Q: The target is a glutamine amidotransferase domain-containing protein from Hypocreales.

Target sequence: MANNKFRLAVLECDVPFPGVVELRGSYGDMFRDLLAEGMRGLPGADAQTELVVTKWDVVSAHVYPVFEDFDGLMISGSKHTAFENKPWIVALIDYLSDFFKNSRKPVVGICFGHQIIARTLGGRVEVSPGGWENSVTRIDLNATGQQFFGVPSIHMHQTHRDAVTVLPPGVDSIGGSARCGVHGMYRPGRILSFQGHPEFDEETMTLILKGRYSIGVFSEDMYRDGMSRVAWPHCGKMLATKVCGFLLDAKRAAS

Starting nanobody binder, numbered sequentially: QVQLVESGGGSVQAGGSLRLSCAASGSIPSNGTMGWFRQAPGKEREGVAALFKLLDETYYANSVKGRFTVSLDNAKNTVYLQMNSLKPEDTALYYCAAPAIPGSNPLLPSNYDYWGQGTQVTVSA

The predicted pose of the binder on its target:
Amino acid sequence: MANNKFRLAVLECDVPFPGVVELRGSYGDMFRDLLAEGMRGLPGADAQTELVVTKWDVVSAHVYPVFEDFDGLMISGSKHTAFENKPWIVALIDYLSDFFKNSRKPVVGICFGHQIIARTLGGRVEVSPGGWENSVTRIDLNATGQQFFGVPSIHMHQTHRDAVTVLPPGVDSIGGSARCGVHGMYRPGRILSFQGHPEFDEETMTLILKGRYSIGVFSEDMYRDGMSRVAWPHCGKMLATKVCGFLLDAKRAAS
Amino acid sequence: QVQLVESGGGSVQAGGSLRLSCAASGSIPSNGTMGWFRQAPGKEREGVAALFKLLDETYYANSVKGRFTVSLDNAKNTVYLQMNSLKPEDTALYYCAAPAIPGSNPLLPSNYDYWGQGTQVTVSA
């Protein structure tokens, strides 16, 4: 059986919160599950694409894939701060600069990964003037986002304090929320990113909210606000299918 | 701590072509935008073309679109300006500059940190 195959390299920029790890595994495992489901939402033979995921710990192990060994790159979220200059963050930026310069393959960035892509391309990441966003929030799509997603707005789980505040050259914003003006970036065939987490669901976000509240990271008001929206419908499945389509289209254009 | 050296200027008749080069040395950020500018006698310095290196994104002044092409040789760290169908109005001292302030208009001279000394282009009628 000759099935279409897509090799996805996931740069893991953190280990998820302990309760989430027990439930869902690593970020690479969550992306594998999300995008495998997303592939099944595609039309025709694309729905049967075999997703092959490799995982690369860029924080502790400092290991990176060679460009020839994957069809697309995906960069995970992290509790670390994307605008700091820790050695592993600088190395990640150096790797991505080389990737943009010497490869035409697509990259997807999630939360921290969205911010690192922006920083690598010359944008600015800083503590968001709008403050934290937690749990399901509405994102109003601009013309670019509406053209790509086919809807006027999306809902996504959030847990971020930092934001892209200056868009880098060469990408379009997809739109924003009341608290965050750049909720994703798009360049056809090359870049798709989200500030939010399509891989999170109600159970995952509940564990994060409770855990961060219990250790004093979130105030009671932040916890209650997050819990009030944690069960809202969200667009994770539709977004997963759009990510898969983006990746497959990019691979076909490169061949 | 950036040095930019232009070359390739000269005299040419209207309709002719020239290729300018800008060799860069020093610490230009890999995500930097490089620009070409020109200044004719008695006029303000104006943007001509610019290139965002990481994504090969190009920008052109309306007066040169379709006639000029900016490109990059990564191996030589050199940006080129291919100028075709030259007109007497293109006569100017041509400068390269790098990097542009992130998120700024790459065709505005005020948005650039480092400048070359310029190379003269003269187009006779």

A: Every structure and effect on binding here is a computational prediction, not a measurement.

Q: In the first trial, does changing the binder's glutamate 57 to aspartate loosen its hold?

A: No, the predicted hold becomes far firmer, and the edit is kept. Both residues, in CDR2, form a salt bridge with the target's Arg187. The shorter side chain may position the charge better, but the contacts alone don't explain the gain.

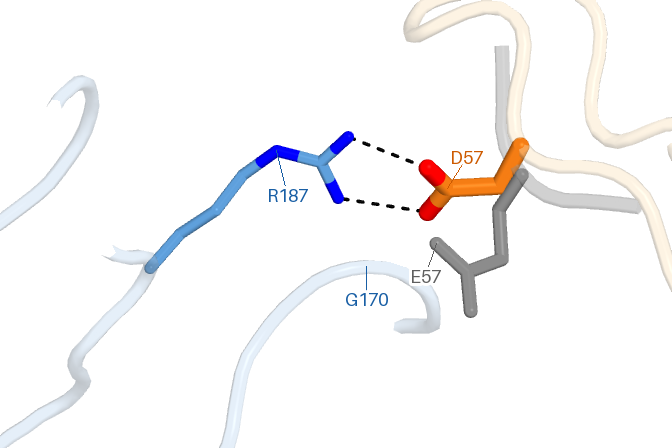
Glutamate 57 to aspartate near Gly170 and Arg187, with the old side chain gray, the new orange and target residues blue. In every panel, a dashed line is a polar contact in that particular model; the description keeps to bonds found in a majority of the models.

Q: Where do phenylalanine 52 to tyrosine and leucine 54 to isoleucine, both in CDR2, stand against the best design so far?

A: Ahead in predicted binding, so both carry forward. Tyr52 still rests on the target's Pro169 and now hydrogen-bonds to the Leu121 backbone, where phenylalanine only packed. Ile54 gives up the target's Lys101 but stays against Ser97, Phe100, Thr120 and Leu121. Either edit could be responsible.

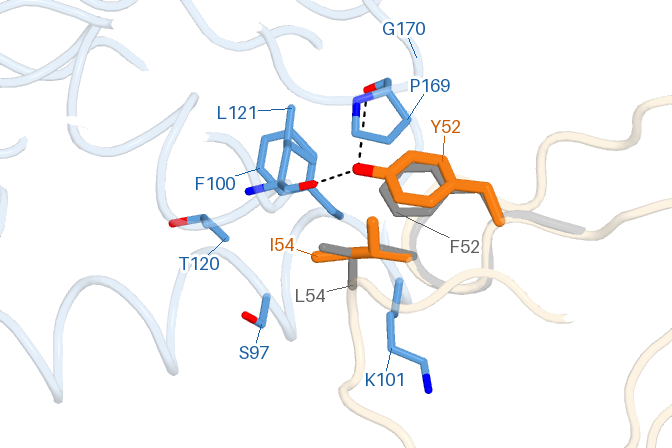
Tyrosine 52 and isoleucine 54 near the target's Phe100, Leu121 and Pro169.

Q: Does alanine 100 to threonine, in CDR3, improve or spoil binding?

A: It is predicted to improve it, and is kept. Neither residue makes steady contact with the target, but the binder's Pro102 now settles against the target's Gly122 and Pro169. Threonine may act indirectly by shaping the loop.

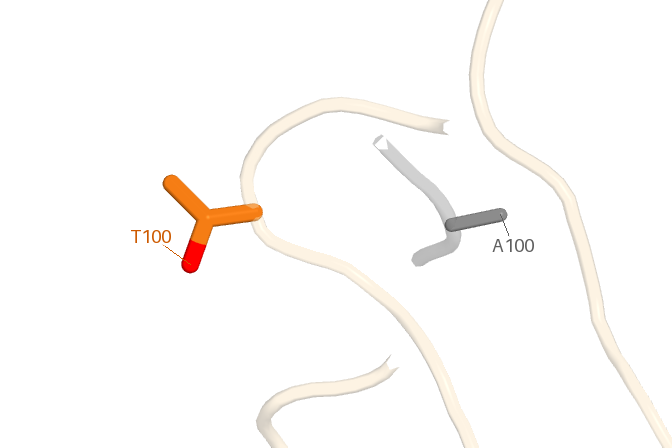
Alanine 100 to threonine, with the old binder overlaid on the new pose and no target residue close enough to draw.

Q: Could glycine 103 to valine with proline 106 to tryptophan, in CDR3, boost binding?

A: No, predicted binding falls, and both are dropped. Gly103 grazes the target's Leu167, Pro168 and Pro169, whereas valine brushes only Pro169. Tryptophan lies against Pro169, as proline did. The added bulk finds no new partners, and replacing glycine or proline may disturb the loop.

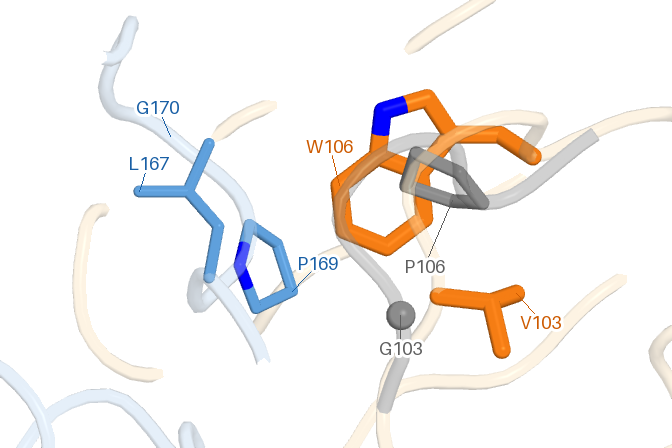
Valine 103 and tryptophan 106 near the target's Leu167 and Pro169.

Q: Is asparagine 31 to valine with tyrosine 52 to threonine a gain, a loss or neutral?

A: A large predicted loss. Val31, in CDR1, still meets the target's Gly122 but loses Leu121 and the hydrogen bond to the Thr120 backbone. Thr52 keeps Pro169 without bonding to Leu121. The binder's Asp56 also loses its salt bridge to the target's Arg104. The missing polar contacts probably matter, though blame can't be divided between the edits.

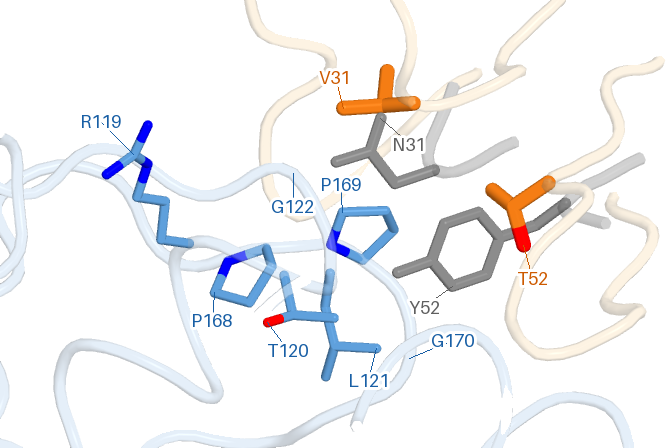
Valine 31 and threonine 52 near the target's Thr120, Leu121 and Pro169.

Q: Do isoleucine 54 to phenylalanine and aspartate 56 to glycine weaken the hold?

A: Yes, the predicted hold is far weaker, and no reliable bound arrangement emerges. The ring might crowd Ile54's spot beside the target's Phe100 and Leu121, while glycine removes the charge that paired with Arg104. Either could be the cause.

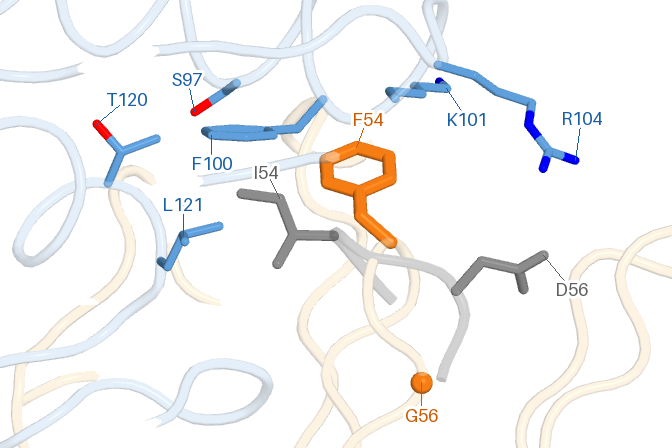
Phenylalanine 54 and glycine 56 near the target's Phe100, Arg104 and Leu121.

Q: Where does leucine 55 to alanine stand against the best design so far?

A: Far behind in predicted binding, with its placement uncertain. Leu55, in CDR2, nestles among the target's Phe100, Leu121, Gly170 and Arg187. Alanine's methyl group is presumably too small to fill that space.

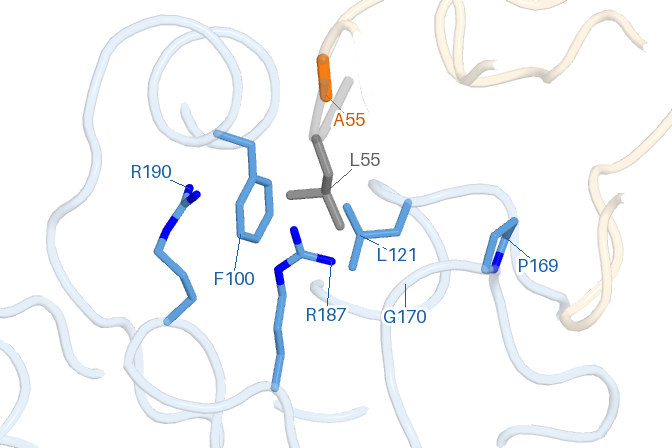
Leucine 55 to alanine, overlaid on the earlier pose, near the target's Phe100, Leu121 and Arg187.

Q: Does asparagine 31 to lysine help or harm binding?

A: It is predicted to harm it badly. Lysine lies against the target's Thr120 and Leu121 but loses Gly122 and the hydrogen bond to the Thr120 backbone. Valine lacked that bond too, suggesting that asparagine's short amide suits this spot.

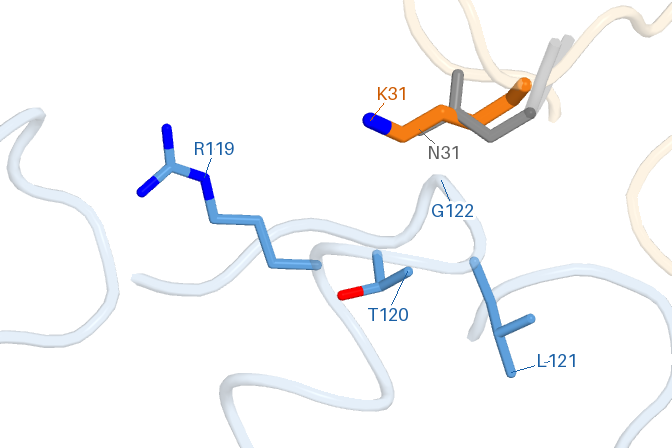
Asparagine 31 to lysine near the target's Thr120, Leu121 and Gly122.

Q: Could tyrosine 52 to phenylalanine with isoleucine 101 to asparagine strengthen binding?

A: No, binding is expected to weaken. Without the hydroxyl, Phe52 touches the target's Leu121 and Pro169 but loses the backbone hydrogen bond. In CDR3, Ile101 leans on the target's Arg124, which asparagine only skims. The binder's Ile54 also slips off Thr120. Neither edit is isolated.

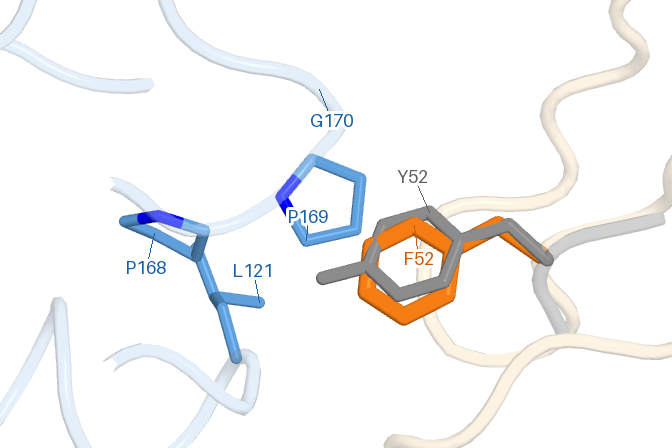
Tyrosine 52 to phenylalanine near the target's Leu121 and Pro169.

Q: How would you label serine 30 to aspartate with serine 104 to asparagine?

A: A predicted gain, and both are kept. In CDR1, Ser30 only grazes the target's Ser97 and Lys101, whereas aspartate packs against Lys101 and forms a salt bridge. In CDR3, Asn104 retains serine's packing and backbone-to-backbone hydrogen bond with the target's Leu167, adding hydrogen bonds to the Pro168 and Val171 backbones. The binder's Tyr52 also gains one to the Pro169 backbone. Both edits plausibly contribute.

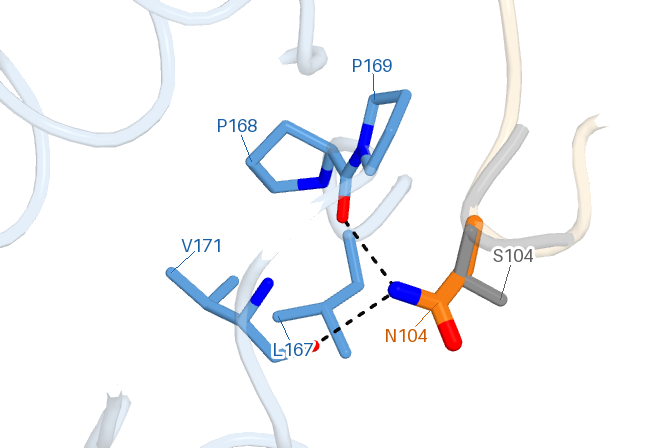
Serine 104 to asparagine near the target's Leu167, Pro168 and Val171.

Q: Does isoleucine 54 to glutamate reduce the hold?

A: Yes, the predicted hold drops sharply, with no dependable bound structure. Ile54 covers a largely nonpolar patch around the target's Phe100 and Leu121, where burying a charge is probably costly.

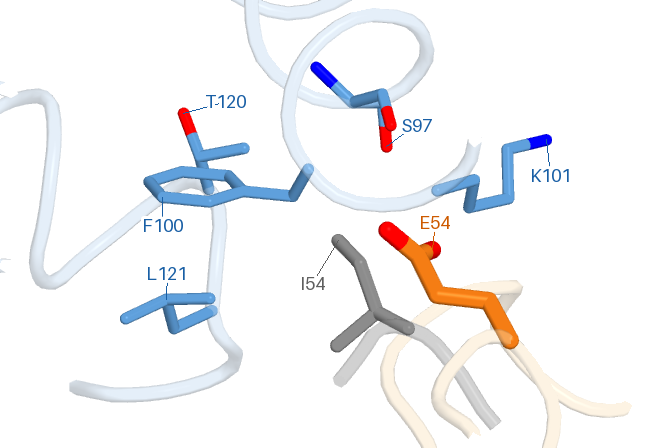
Isoleucine 54 to glutamate, overlaid on the earlier pose, near the target's Phe100 and Leu121.

Q: Where do tyrosine 52 to histidine and leucine 55 to aspartate leave the binder?

A: Far behind the best design so far in predicted binding, and without a convincing placement. Histidine may fall short of Tyr52's backbone partners on the target, Leu121 and Pro169. Aspartate puts a charge in Leu55's greasy niche. Alanine's result suggests that losing the leucine could suffice, but these edits aren't separated.

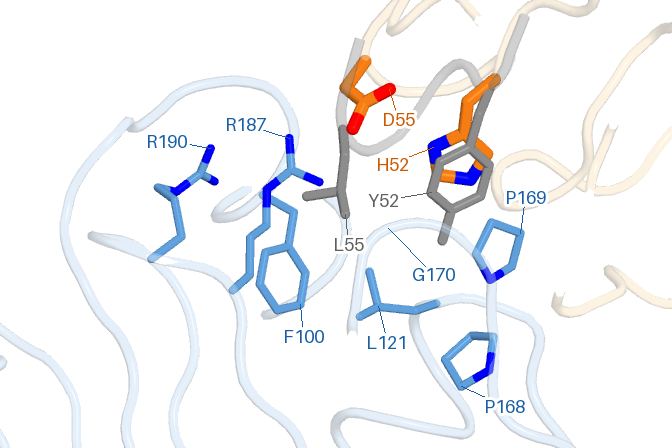
Histidine 52 and aspartate 55, overlaid on the earlier pose, near the target's Phe100, Leu121 and Pro169.

Q: Does asparagine 104 to leucine improve or spoil binding?

A: It spoils predicted binding severely. Leucine still touches the target's Leu167, but the hydrogen bonds to Leu167, Pro168 and Val171 disappear. The binder's Tyr52 loses its bond to Pro169, and Pro106 loses its contact there. The sizes are similar, so the amide seems to be what secures this loop.

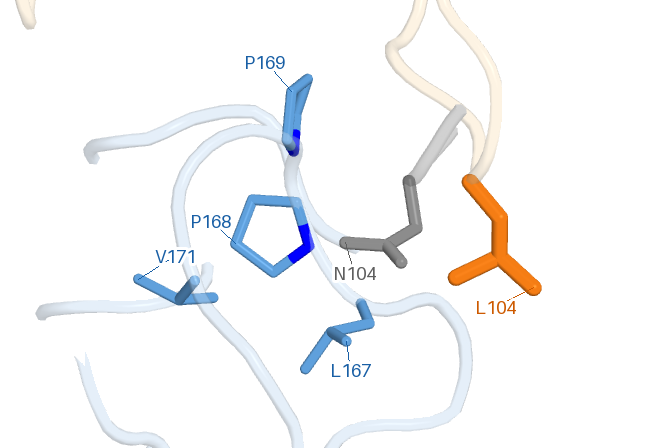
Asparagine 104 to leucine near the target's Leu167, Pro168 and Val171.

Q: Could tyrosine 59 to leucine, in CDR2, boost binding?

A: No, predicted binding is much weaker. Tyr59 hydrogen-bonds to the backbone of the target's Gly170, while leucine makes no lasting contact. It probably lacks both the reach and the polar tip needed.

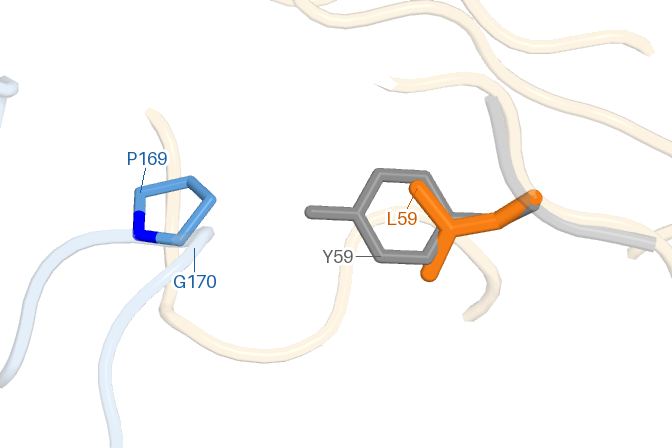
Tyrosine 59 to leucine near the target's Pro169 and Gly170.

Q: Is aspartate 57 to serine a gain, a loss or neutral?

A: A large predicted loss. The salt bridge with the target's Arg187 becomes an ordinary hydrogen bond, and the binder's Tyr52 loses its bond to Pro169. Given glutamate's earlier showing, this position appears to need both negative charge and a short side chain.

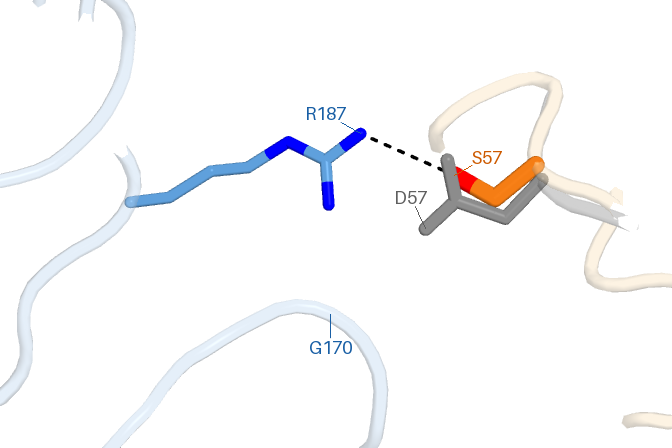
Aspartate 57 to serine near the target's Gly170 and Arg187.

Q: Do aspartate 57 to glutamine and asparagine 104 to tyrosine loosen the hold?

A: Yes, the predicted hold is far looser, and the bound position is uncertain. Glutamine has no charge to offer the target's Arg187, and tyrosine may be too bulky to replace the amide beside Pro168 and Val171. Their separate effects are unknown.

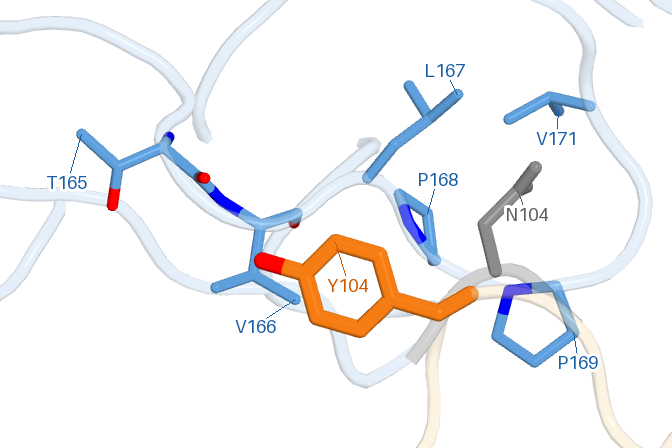
Asparagine 104 to tyrosine, overlaid on the earlier pose, near the target's Leu167, Pro168 and Val171.

Q: Where does isoleucine 54 to valine stand against the best design so far?

A: Behind in predicted binding. One carbon shorter, valine only brushes the target's Ser97, Phe100, Lys101 and Leu121, and leaves Thr120. The binder's Asn31 gains a hydrogen bond to the target's Arg119 backbone, but Tyr52 loses its bond to Pro169 and Leu55 comes off Gly170. Valine seems to underfill the patch.

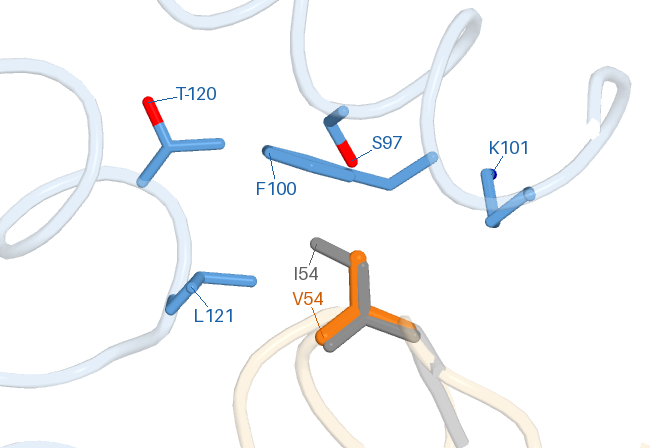
Isoleucine 54 to valine near the target's Phe100, Thr120 and Leu121.

Q: Which design is best overall?

A: The one carrying Asp30, Tyr52, Ile54, Asp57, Thr100 and Asn104. It is predicted to bind far better than the starting nanobody, and its interface is modelled with confidence.

Its sequence is: QVQLVESGGGSVQAGGSLRLSCAASGSIPDNGTMGWFRQAPGKEREGVAALYKILDDTYYANSVKGRFTVSLDNAKNTVYLQMNSLKPEDTALYYCAAPTIPGNNPLLPSNYDYWGQGTQVTVSA

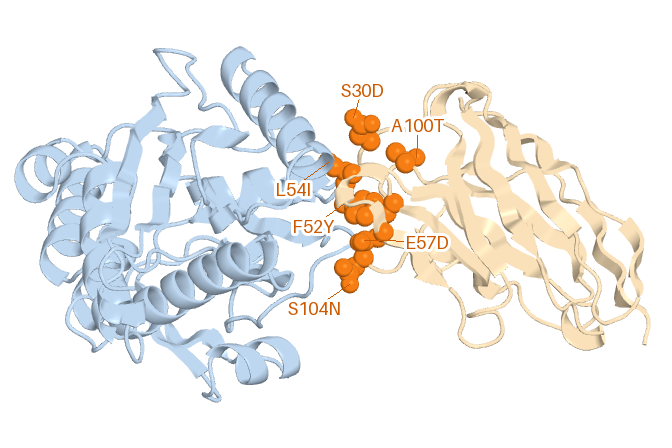
The final complex, target pale blue and binder pale orange, with side chains that differ from the start as orange spheres.

Q: What does this target want from a binder?

A: The predictions favor a nonpolar core ringed by well-placed polar groups. The binder's Ile54 and Leu55 cover the target's Phe100 and Leu121, and that patch appears to want full-sized aliphatic side chains. Around it, the binder's Asn31, Tyr52, Tyr59 and Asn104 hydrogen-bond to the target's backbone at Thr120, Leu121 and the loop from Leu167 to Val171. Aspartate at binder position 57 suits the target's Arg187, and another at 30 pairs with Lys101, although that edit and Tyr52 were never tested alone. Thr100 seems to help indirectly, with the binder's Pro102 and Pro106 resting on the target's Pro169.

The predictions argue against shrinking 54 or 55, charging that core, lengthening or neutralizing Asp57, and replacing the amides and tyrosines that reach the target's backbone. Extra bulk in CDR3 brings no predicted benefit in the variants tried.